The starting design is an 82-residue minibinder that sits with its first helix, first strand and neighboring loops against a largely helical patch of its target, the SseB protein N-terminal domain-containing protein from Sulfobacillus thermosulfidooxidans.

Target sequence: MDKQDNDMTRLLSALLPDETVVGNPYWALMQWKQDHLTGTLWTIPYHEHQVIPLFTSREQAEQVHLTINTPDQYVVRGLSRMHLHFVVRTASKETHFAVVDEILANGQFALTLITPQNLLARGV

Starting binder sequence: SVEEELEELGRFAIHFAEFVLEVLESLVDFSIEFQGRKIELRDRVLRVRKEKNGREYEAVVELRPDGEIDPESLSARPLPPQ

A model of the two together, with the target as the first chain:
């Protein structure tokens, strides 16, 4: 028998946000493969970079989710401070993050690149 | 390149190990898939594997029971092909 169910649940919860996690302040599109989250965030090309868009509200993320090419492969999830910390620390060197400023009428949106340092700042 | 893949996998393994030590109260064995990587902790040895272009890469790091990573244990290499 395993007392390890509690520890395993704690690890998975720290890696994979469920539907109850509120963005703090960021929300993202996270890859949903068949019946589970993979932890991979939706990434798009932007100029010379691969960029992970981050949203500052659930509604904004849902709106963009309706417009992407593969909406069935992603779900909207809030990122806790712990989730965000891990994602930022483990992203490849070539990957950048951007905050979505506005969703435009034609389905495009304005992005502002943000450094890992600014993302990880706690706002204390 | 192979060197870039190994470097990134090693960084991932270190950060994942740090995360495990921060989150878990005791080191339990586990096997999960996360962000396209297979991650196994067994007997305090964390193994992270990923496949790219038909080749498999592995990074290994040892987690000490006192809550520290053994930095000299970090290794990353392509696994034997075929």
């Amino acid at each position: 028998m395993d007392k390890q169910d509690n520890d395993m649940t704690r690890l998975l919860s720290a890696l994979l946000p469920d539907e109850t996690v509120v963005g703090n302040p960021y929300w993202a599109l996270m890859q949903w493969k068949q019946d589970h989250l993979t932890g991979t965030l939706w990434t798009i090309p932007y100029h010379e970079h691969q960029v992970i868009p981050l949203f500052t509200s659930r509604e904004q993320a849902e709106q963009v989710h309706l417009t992407i090419n593969t909406p069935d492969q992603y779900v909207v999830r809030g990122l806790s401070r712990m989730h965000l910390h891990f994602v930022v620390r483990t992203a490849s060197k070539e990957t950048h993050f951007a905050v979505v400023d506005e969703i435009l009428a034609n389905g495009q949106f304005a992005l502002t690149l943000i450094t890992p340092q600014n993302l990880l700042a706690r706002g204390v | 390149s192979v060197e870039e893949e190994l470097e990134e996998l090693g960084r991932f393994a270190i950060h994942f190990a740090e995360f495990v030590l921060e989150v878990l109260e005791s080191l339990v064995d586990f096997s999960i898939e996360f962000q396209g990587r297979k991650i196994e902790l067994r007997d305090r040895v964390l193994r992270v594997r990923k496949e790219k272009n038909g080749r498999e890469y592995e990074a290994v790091v040892e987690l000490r029971p006192d809550g520290e990573i053994d930095p000299e244990s970090l290794s990353a290499r392509p696994l034997p092909p075929q």

Every structure and outcome here reflects a computational prediction of the interface rather than a laboratory measurement.

The binder's Phe12, Phe16, Phe19, Phe30 and Phe34 cover a mostly nonpolar surface that includes the target's Met8, Leu11, Leu15, Met82 and Phe86. Around it, binder Glu7 and Glu25 form salt bridges with target Lys93 and Arg10, respectively. Each step makes one or more mutations in the running best binder, initially the starting design.

What happens on changing phenylalanine 30 to valine and glutamine 35 to isoleucine? Predicted affinity decreases sharply, and the variant cannot be placed reliably. Binder Phe30 had rested on target Met8 and Leu11, while Gln35 hydrogen-bonded to the backbone of target Thr38 and Gly39. Valine may be too short to replace the ring, though either mutation could be responsible.

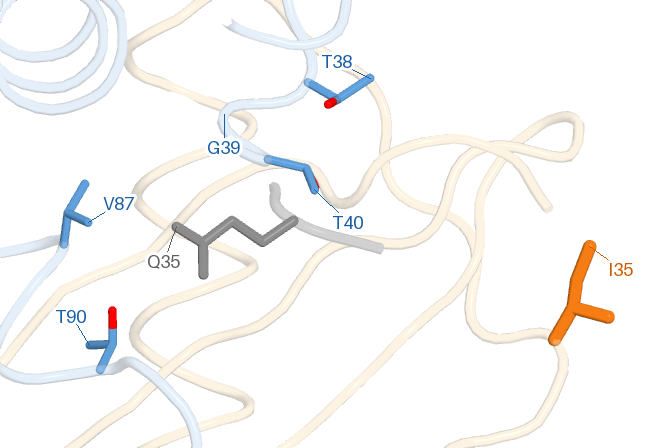
Glutamine 35 to isoleucine, overlaid on the earlier pose near target Thr38, Gly39 and Thr40, with the old side chain gray, the new one orange and target residues blue. These views use one predicted model apiece and draw its polar contacts as dashes; only those that persist from model to model count as bonds in the text.

How does the binder fare with phenylalanine 16 to isoleucine, phenylalanine 30 to threonine and glycine 36 to threonine? The calculation strongly disfavors it and finds no dependable binding arrangement. Binder Phe16 had covered target Leu15 and Phe86, whereas Gly36 only grazed target Thr40. Losing two rings plausibly removes too much nonpolar packing.

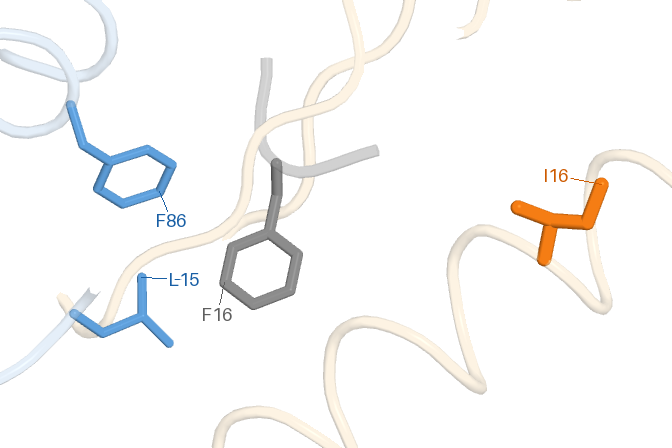
Phenylalanine 16 to isoleucine, overlaid on the earlier pose beside target Leu15 and Phe86.

What follows from glutamate 22 to leucine, valine 23 to threonine and isoleucine 32 to leucine? Predicted affinity is about the same, so the starting design stays. Binder position 22 has no steady partner either way. Thr23 trades valine's contacts with target Arg10 and Ala14 for target Leu11, and Leu32 settles against target Met8, suggesting that these positions tolerate replacements of similar size.

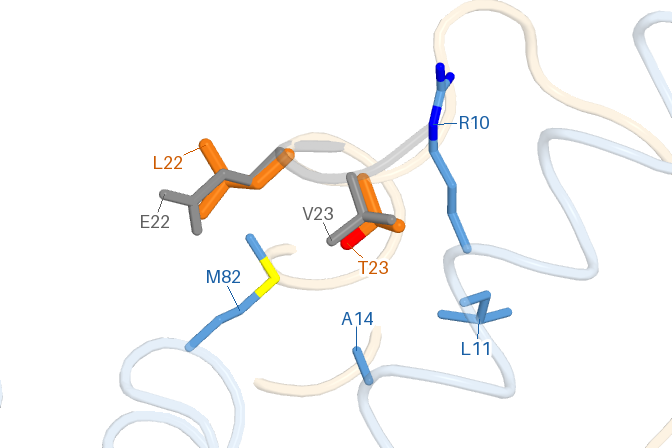
Valine 23 to threonine and glutamate 22 to leucine, with target Arg10, Leu11, Ala14 and Met82.

What if the step is phenylalanine 16 to valine with phenylalanine 19 to serine? The modelled interface deteriorates badly, leaving the binder's position uncertain. Binder Phe19 had reached target Leu11, Ala14, Leu15, Met82 and Phe86. A small, polar serine probably suits that oily surface poorly, although the shortening at position 16 may matter as much.

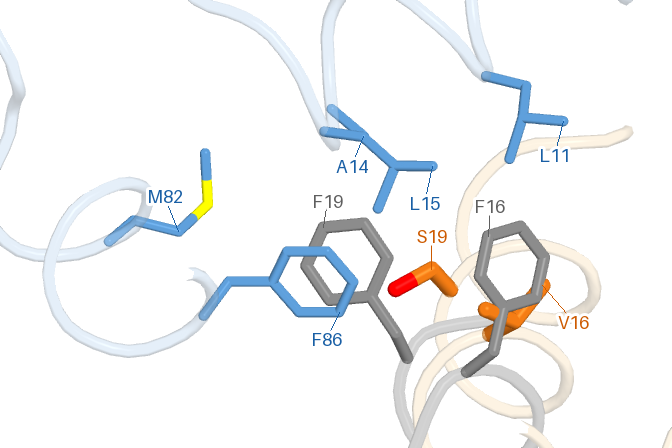
Phenylalanine 19 to serine and phenylalanine 16 to valine, facing target Leu11, Leu15, Met82 and Phe86.

How do phenylalanine 12 to aspartate, serine 26 to methionine and phenylalanine 34 to threonine play out? They are predicted to weaken binding greatly, and no trustworthy complex emerges. Binder Phe12 had lain on target Phe86 and Thr90, Ser26 had hydrogen-bonded to target Asp7, and Phe34 had met target Leu15, Leu16, Gly39 and Phe86. Making both aromatic positions polar is a likely cause, but the effects cannot be separated.

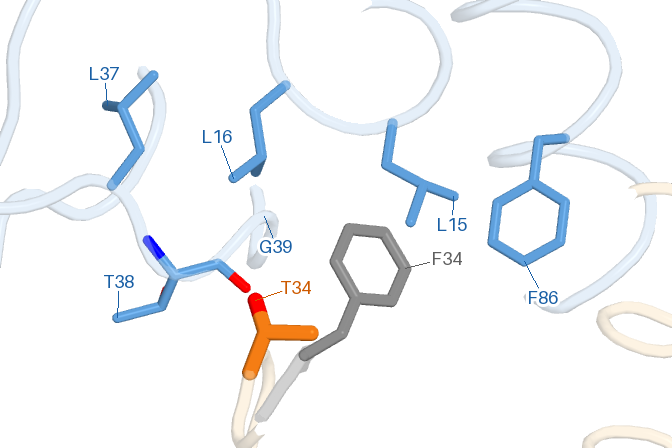
Phenylalanine 34 to threonine, overlaid on the earlier pose among target Leu15, Leu16, Gly39 and Phe86.

What does glycine 10 to alanine do? The modelled interface holds roughly level, and the mutation is not kept. Alanine generally suits a helix better than glycine, but neither residue steadily touches the target here. A backbone hydrogen bond appears between binder Val23 and target Arg10 without evident benefit.

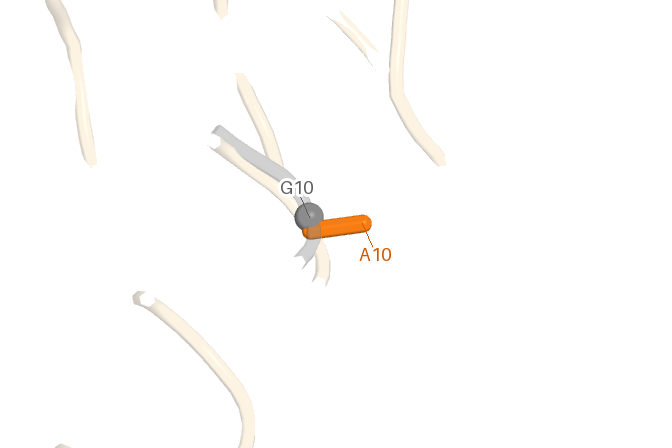
Glycine 10 to alanine, with no target residue near enough to draw.

Where do glutamate 8 to tyrosine, leucine 24 to lysine and phenylalanine 30 to glutamine lead? Predicted affinity decreases steeply, with no reliable placement. Binder Glu8 had leaned on target Ser92, and Leu24 on target Asp7. Once more a large loss accompanies removal of the binder's Phe30, which hints that target Met8 and Leu11 want a bulky nonpolar partner, though that mutation is not isolated.

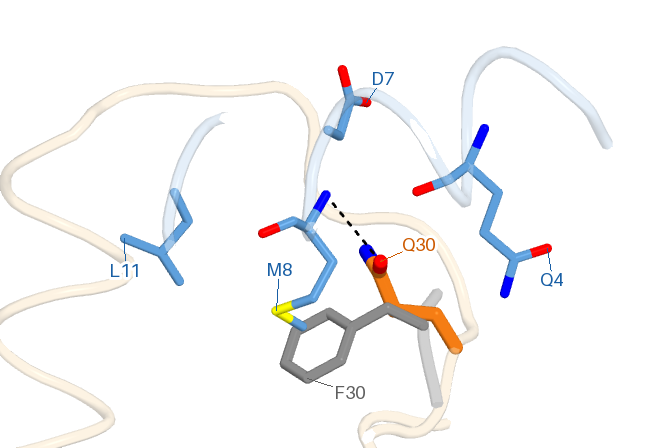
Phenylalanine 30 to glutamine, near target Gln4, Asp7, Met8 and Leu11.

How does the calculation treat glutamate 7 to tryptophan? It shows no real preference, so the starting design remains the running best. The salt bridge to target Lys93 disappears, and the tryptophan finds no lasting contact. That charge pair seems to contribute little, as is common for salt bridges exposed to water.

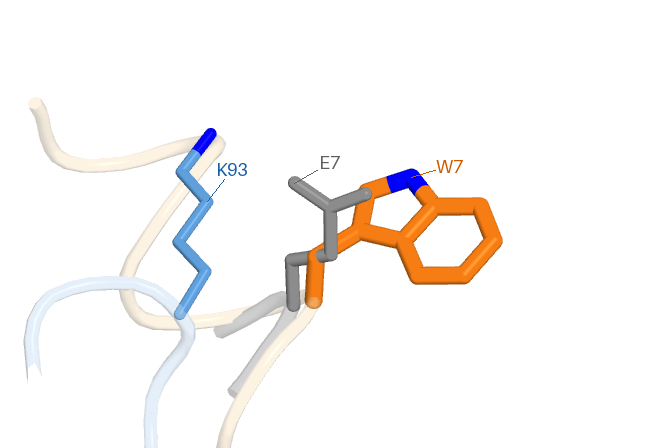
Glutamate 7 to tryptophan, beside target Lys93.

What comes of glutamate 4 to arginine, isoleucine 32 to leucine and lysine 50 to glutamine? Predicted affinity increases, and all three enter the running best. Binder Glu4 had held a negative charge near target Glu94; Arg4 makes only glancing contact but removes that repulsion. Leu32 nestles against target Met8 and Leu11, Gln50 has no steady partner, and binder Glu8 gains a hydrogen bond to target Ser92. Since Leu32 also featured in a neutral step, the charge reversal is a tempting but unproven explanation.

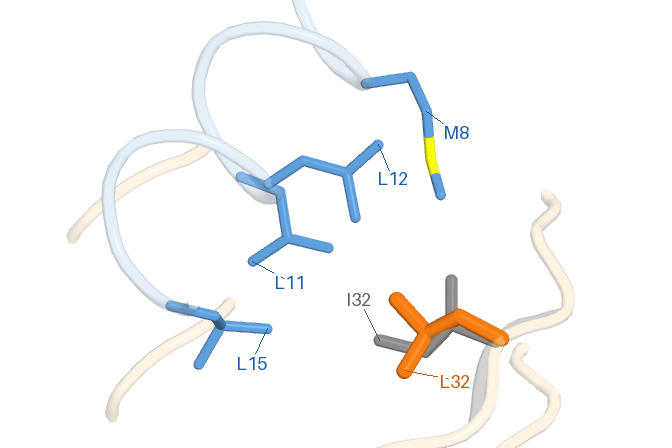
Isoleucine 32 to leucine, with target Met8, Leu11, Leu12 and Leu15.

What is the effect of phenylalanine 16 to tryptophan? It is strongly disfavored by the calculation. Binder Trp16 retains target Leu15 and Phe86 and adds target Leu11, while binder His15 gains a hydrogen bond to the backbone of target Arg89. These contacts do not explain the loss; perhaps the larger ring fits awkwardly.

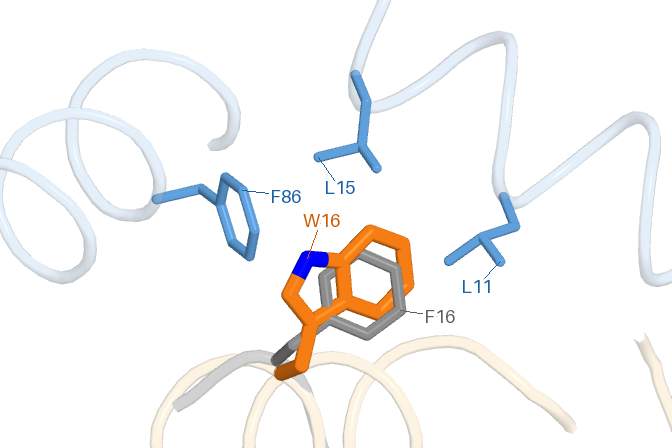
Phenylalanine 16 to tryptophan, against target Leu11, Leu15 and Phe86.

What about histidine 15 to aspartate with glutamate 25 to asparagine? The pair is predicted to weaken binding. Binder Asp15 replaces histidine's packing against target Arg89 with a salt bridge, while Asn25 offers target Arg10 a hydrogen bond in place of packing and a salt bridge. Binder Glu8 also loses its bond to target Ser92. The new charge pair apparently fails to repay these losses.

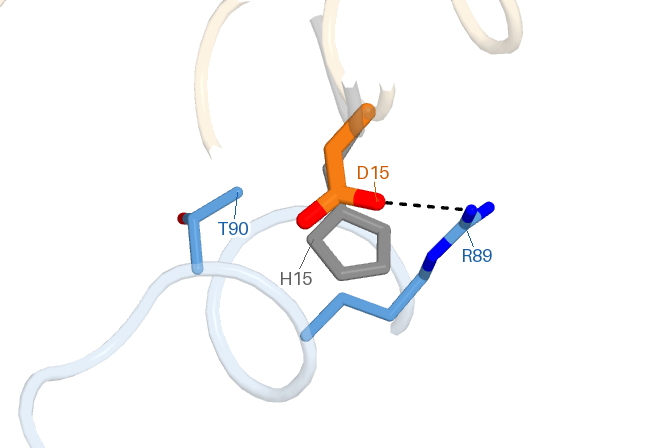
Histidine 15 to aspartate, next to target Arg89 and Thr90.

How does phenylalanine 16 to tryptophan fare alongside leucine 24 to histidine? The modelled interface deteriorates severely, and the binder has no convincing position. Tryptophan alone was already costly, so it may account for the result. Whether disturbing binder Leu24's contact with target Asp7 adds harm is unclear.

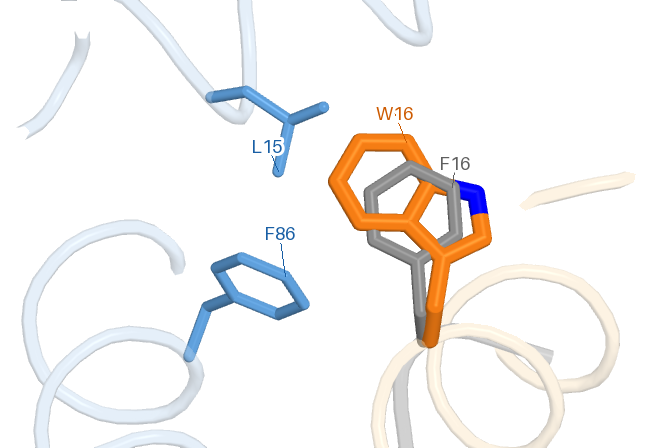
Phenylalanine 16 to tryptophan, with target Leu15 and Phe86.

What results from glutamate 8 to aspartate and glutamate 22 to leucine? Predicted affinity is essentially unchanged, and neither is retained. The shorter Asp8 still hydrogen-bonds to target Ser92. Leu22 gives up the salt bridge that Glu22 makes with target Arg89 in the running best. Binder His15 may compensate by hydrogen-bonding to that arginine, although it loses its packing against target Thr90.

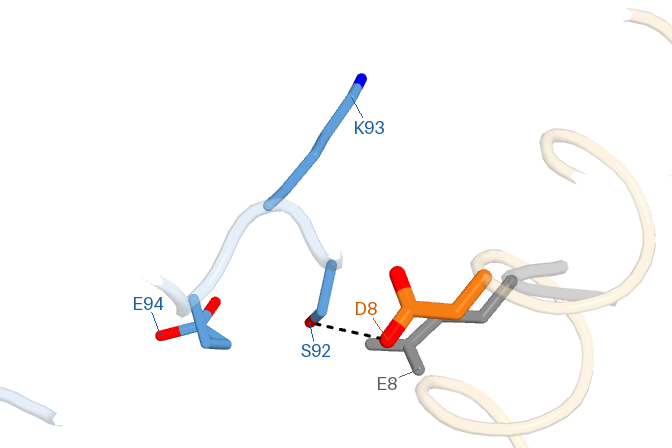
Glutamate 8 to aspartate, near target Ser92, Lys93 and Glu94.

What does glutamate 56 to leucine bring? The mutation is favored by the calculation and joins the running best. The contacts offer no clear reason, since this position on the binder's fourth strand has no steady target partner before or after. The backbone hydrogen bond between binder Val23 and target Arg10 appears again, but it also arose in steps that brought no gain.

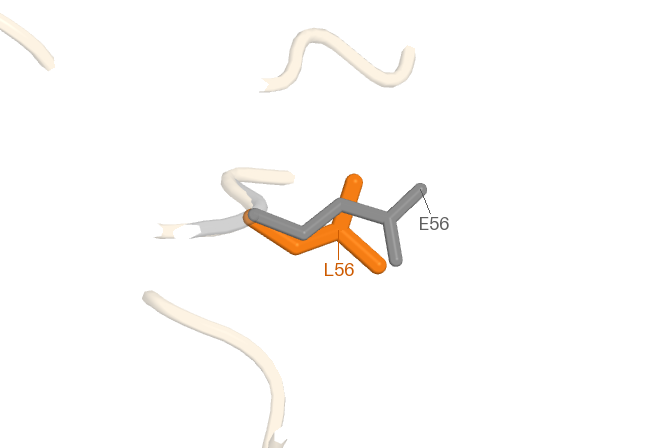
Glutamate 56 to leucine, with no target residue within drawing range.

How does the design respond to phenylalanine 12 to leucine, phenylalanine 19 to proline and leucine 32 to methionine? Predicted affinity decreases greatly, and the complex cannot be modelled with confidence. Proline lacks the backbone hydrogen that a helix needs, so it may distort the binder's main contact helix. The other mutations alter side chains that met target Phe86, Thr90 and Met8, and could contribute.

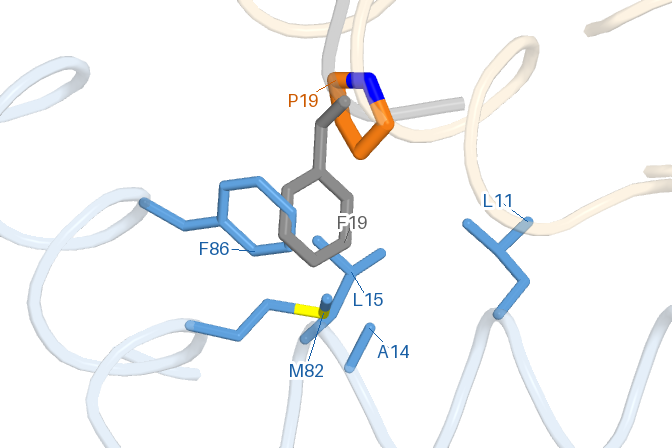
Phenylalanine 19 to proline, facing target Leu11, Ala14, Leu15, Met82 and Phe86.

What happens with arginine 11 to valine, leucine 24 to isoleucine and glutamate 25 to isoleucine? This step is predicted to weaken binding by a wide margin. In the running best, binder Arg11 hydrogen-bonds to the backbone of target Arg89 and Ala91, whereas Val11 scarcely reaches the former. Ile24 preserves contact with target Asp7, and Ile25 exchanges a salt bridge with target Lys3 for a backbone hydrogen bond to that aspartate. Binder Ser26 gains a similar bond, but Glu8 loses its bond to target Ser92. The lost polar links probably outweigh the new ones.

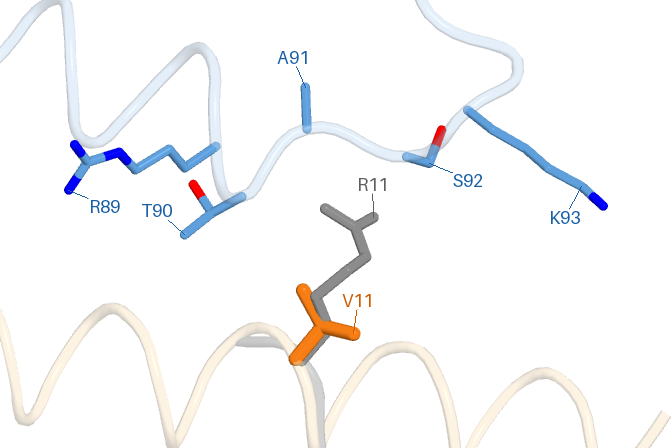
Arginine 11 to valine, near target Arg89, Thr90, Ala91 and Ser92.

What follows from phenylalanine 19 to leucine and serine 26 to aspartate? The modelled interface improves, and both are kept. Binder Leu19 still meets target Leu11, Leu15, Met82 and Phe86, losing only Ala14. Asp26 brushes target Gln4, where serine had lightly touched target Lys3 and Asp7. Binder His15 now reaches target Phe86, and binder Val28 reaches target Met8. A smaller, helix-friendly nonpolar residue may let its neighbors settle closer, though neither mutation is tested alone.

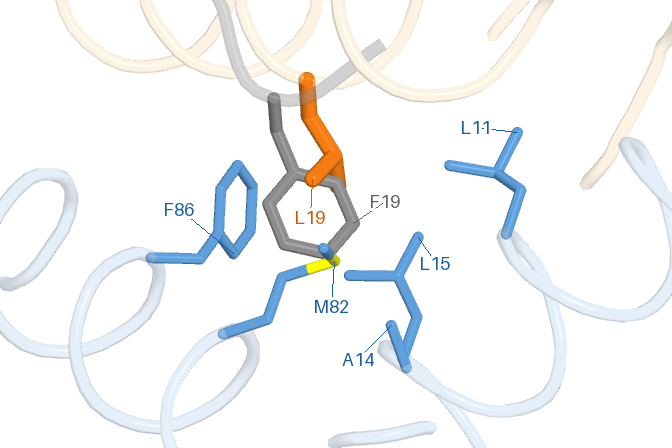
Phenylalanine 19 to leucine, among target Leu11, Ala14, Leu15, Met82 and Phe86.

This design is the overall best, with a confidently modelled interface that the calculation favors far above the start. It carries glutamate 4 to arginine, phenylalanine 19 to leucine, serine 26 to aspartate, isoleucine 32 to leucine, lysine 50 to glutamine and glutamate 56 to leucine.

Final binder sequence: SVERELEELGRFAIHFAELVLEVLEDLVDFSLEFQGRKIELRDRVLRVRQEKNGRLYEAVVELRPDGEIDPESLSARPLPPQ

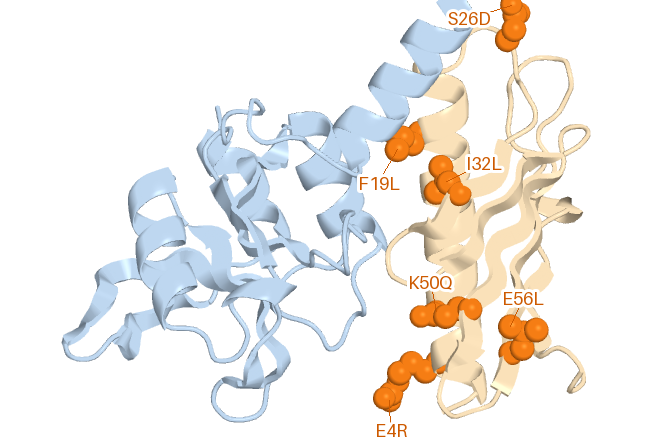
The final complex, with the target pale blue, the binder pale orange and side chains that differ from the start as orange spheres.

Against this target, the predictions favor well-fitted nonpolar cover for its Met8, Leu11, Leu15, Met82 and Phe86. The binder supplies it with phenylalanines at positions 12, 16, 30 and 34 and leucine at 19. Fit appears to matter more than bulk: tryptophan is disfavored at 16, and position 19 needs no ring. The case for the other phenylalanines rests on combined mutations.

Around that core, the favored design places binder Arg4 opposite target Glu94 in a salt bridge and a hydrogen-bonding glutamate at 8 beside target Ser92, where aspartate also seems tolerated. It keeps binder Arg11 and Gln35 bonded to the target's backbone, His15 against target Arg89 and Thr90, and Glu25 paired with target Lys3. The predictions argue against small or polar replacements in the core, proline within the contact helix, and stripping away several of the surrounding polar links at once.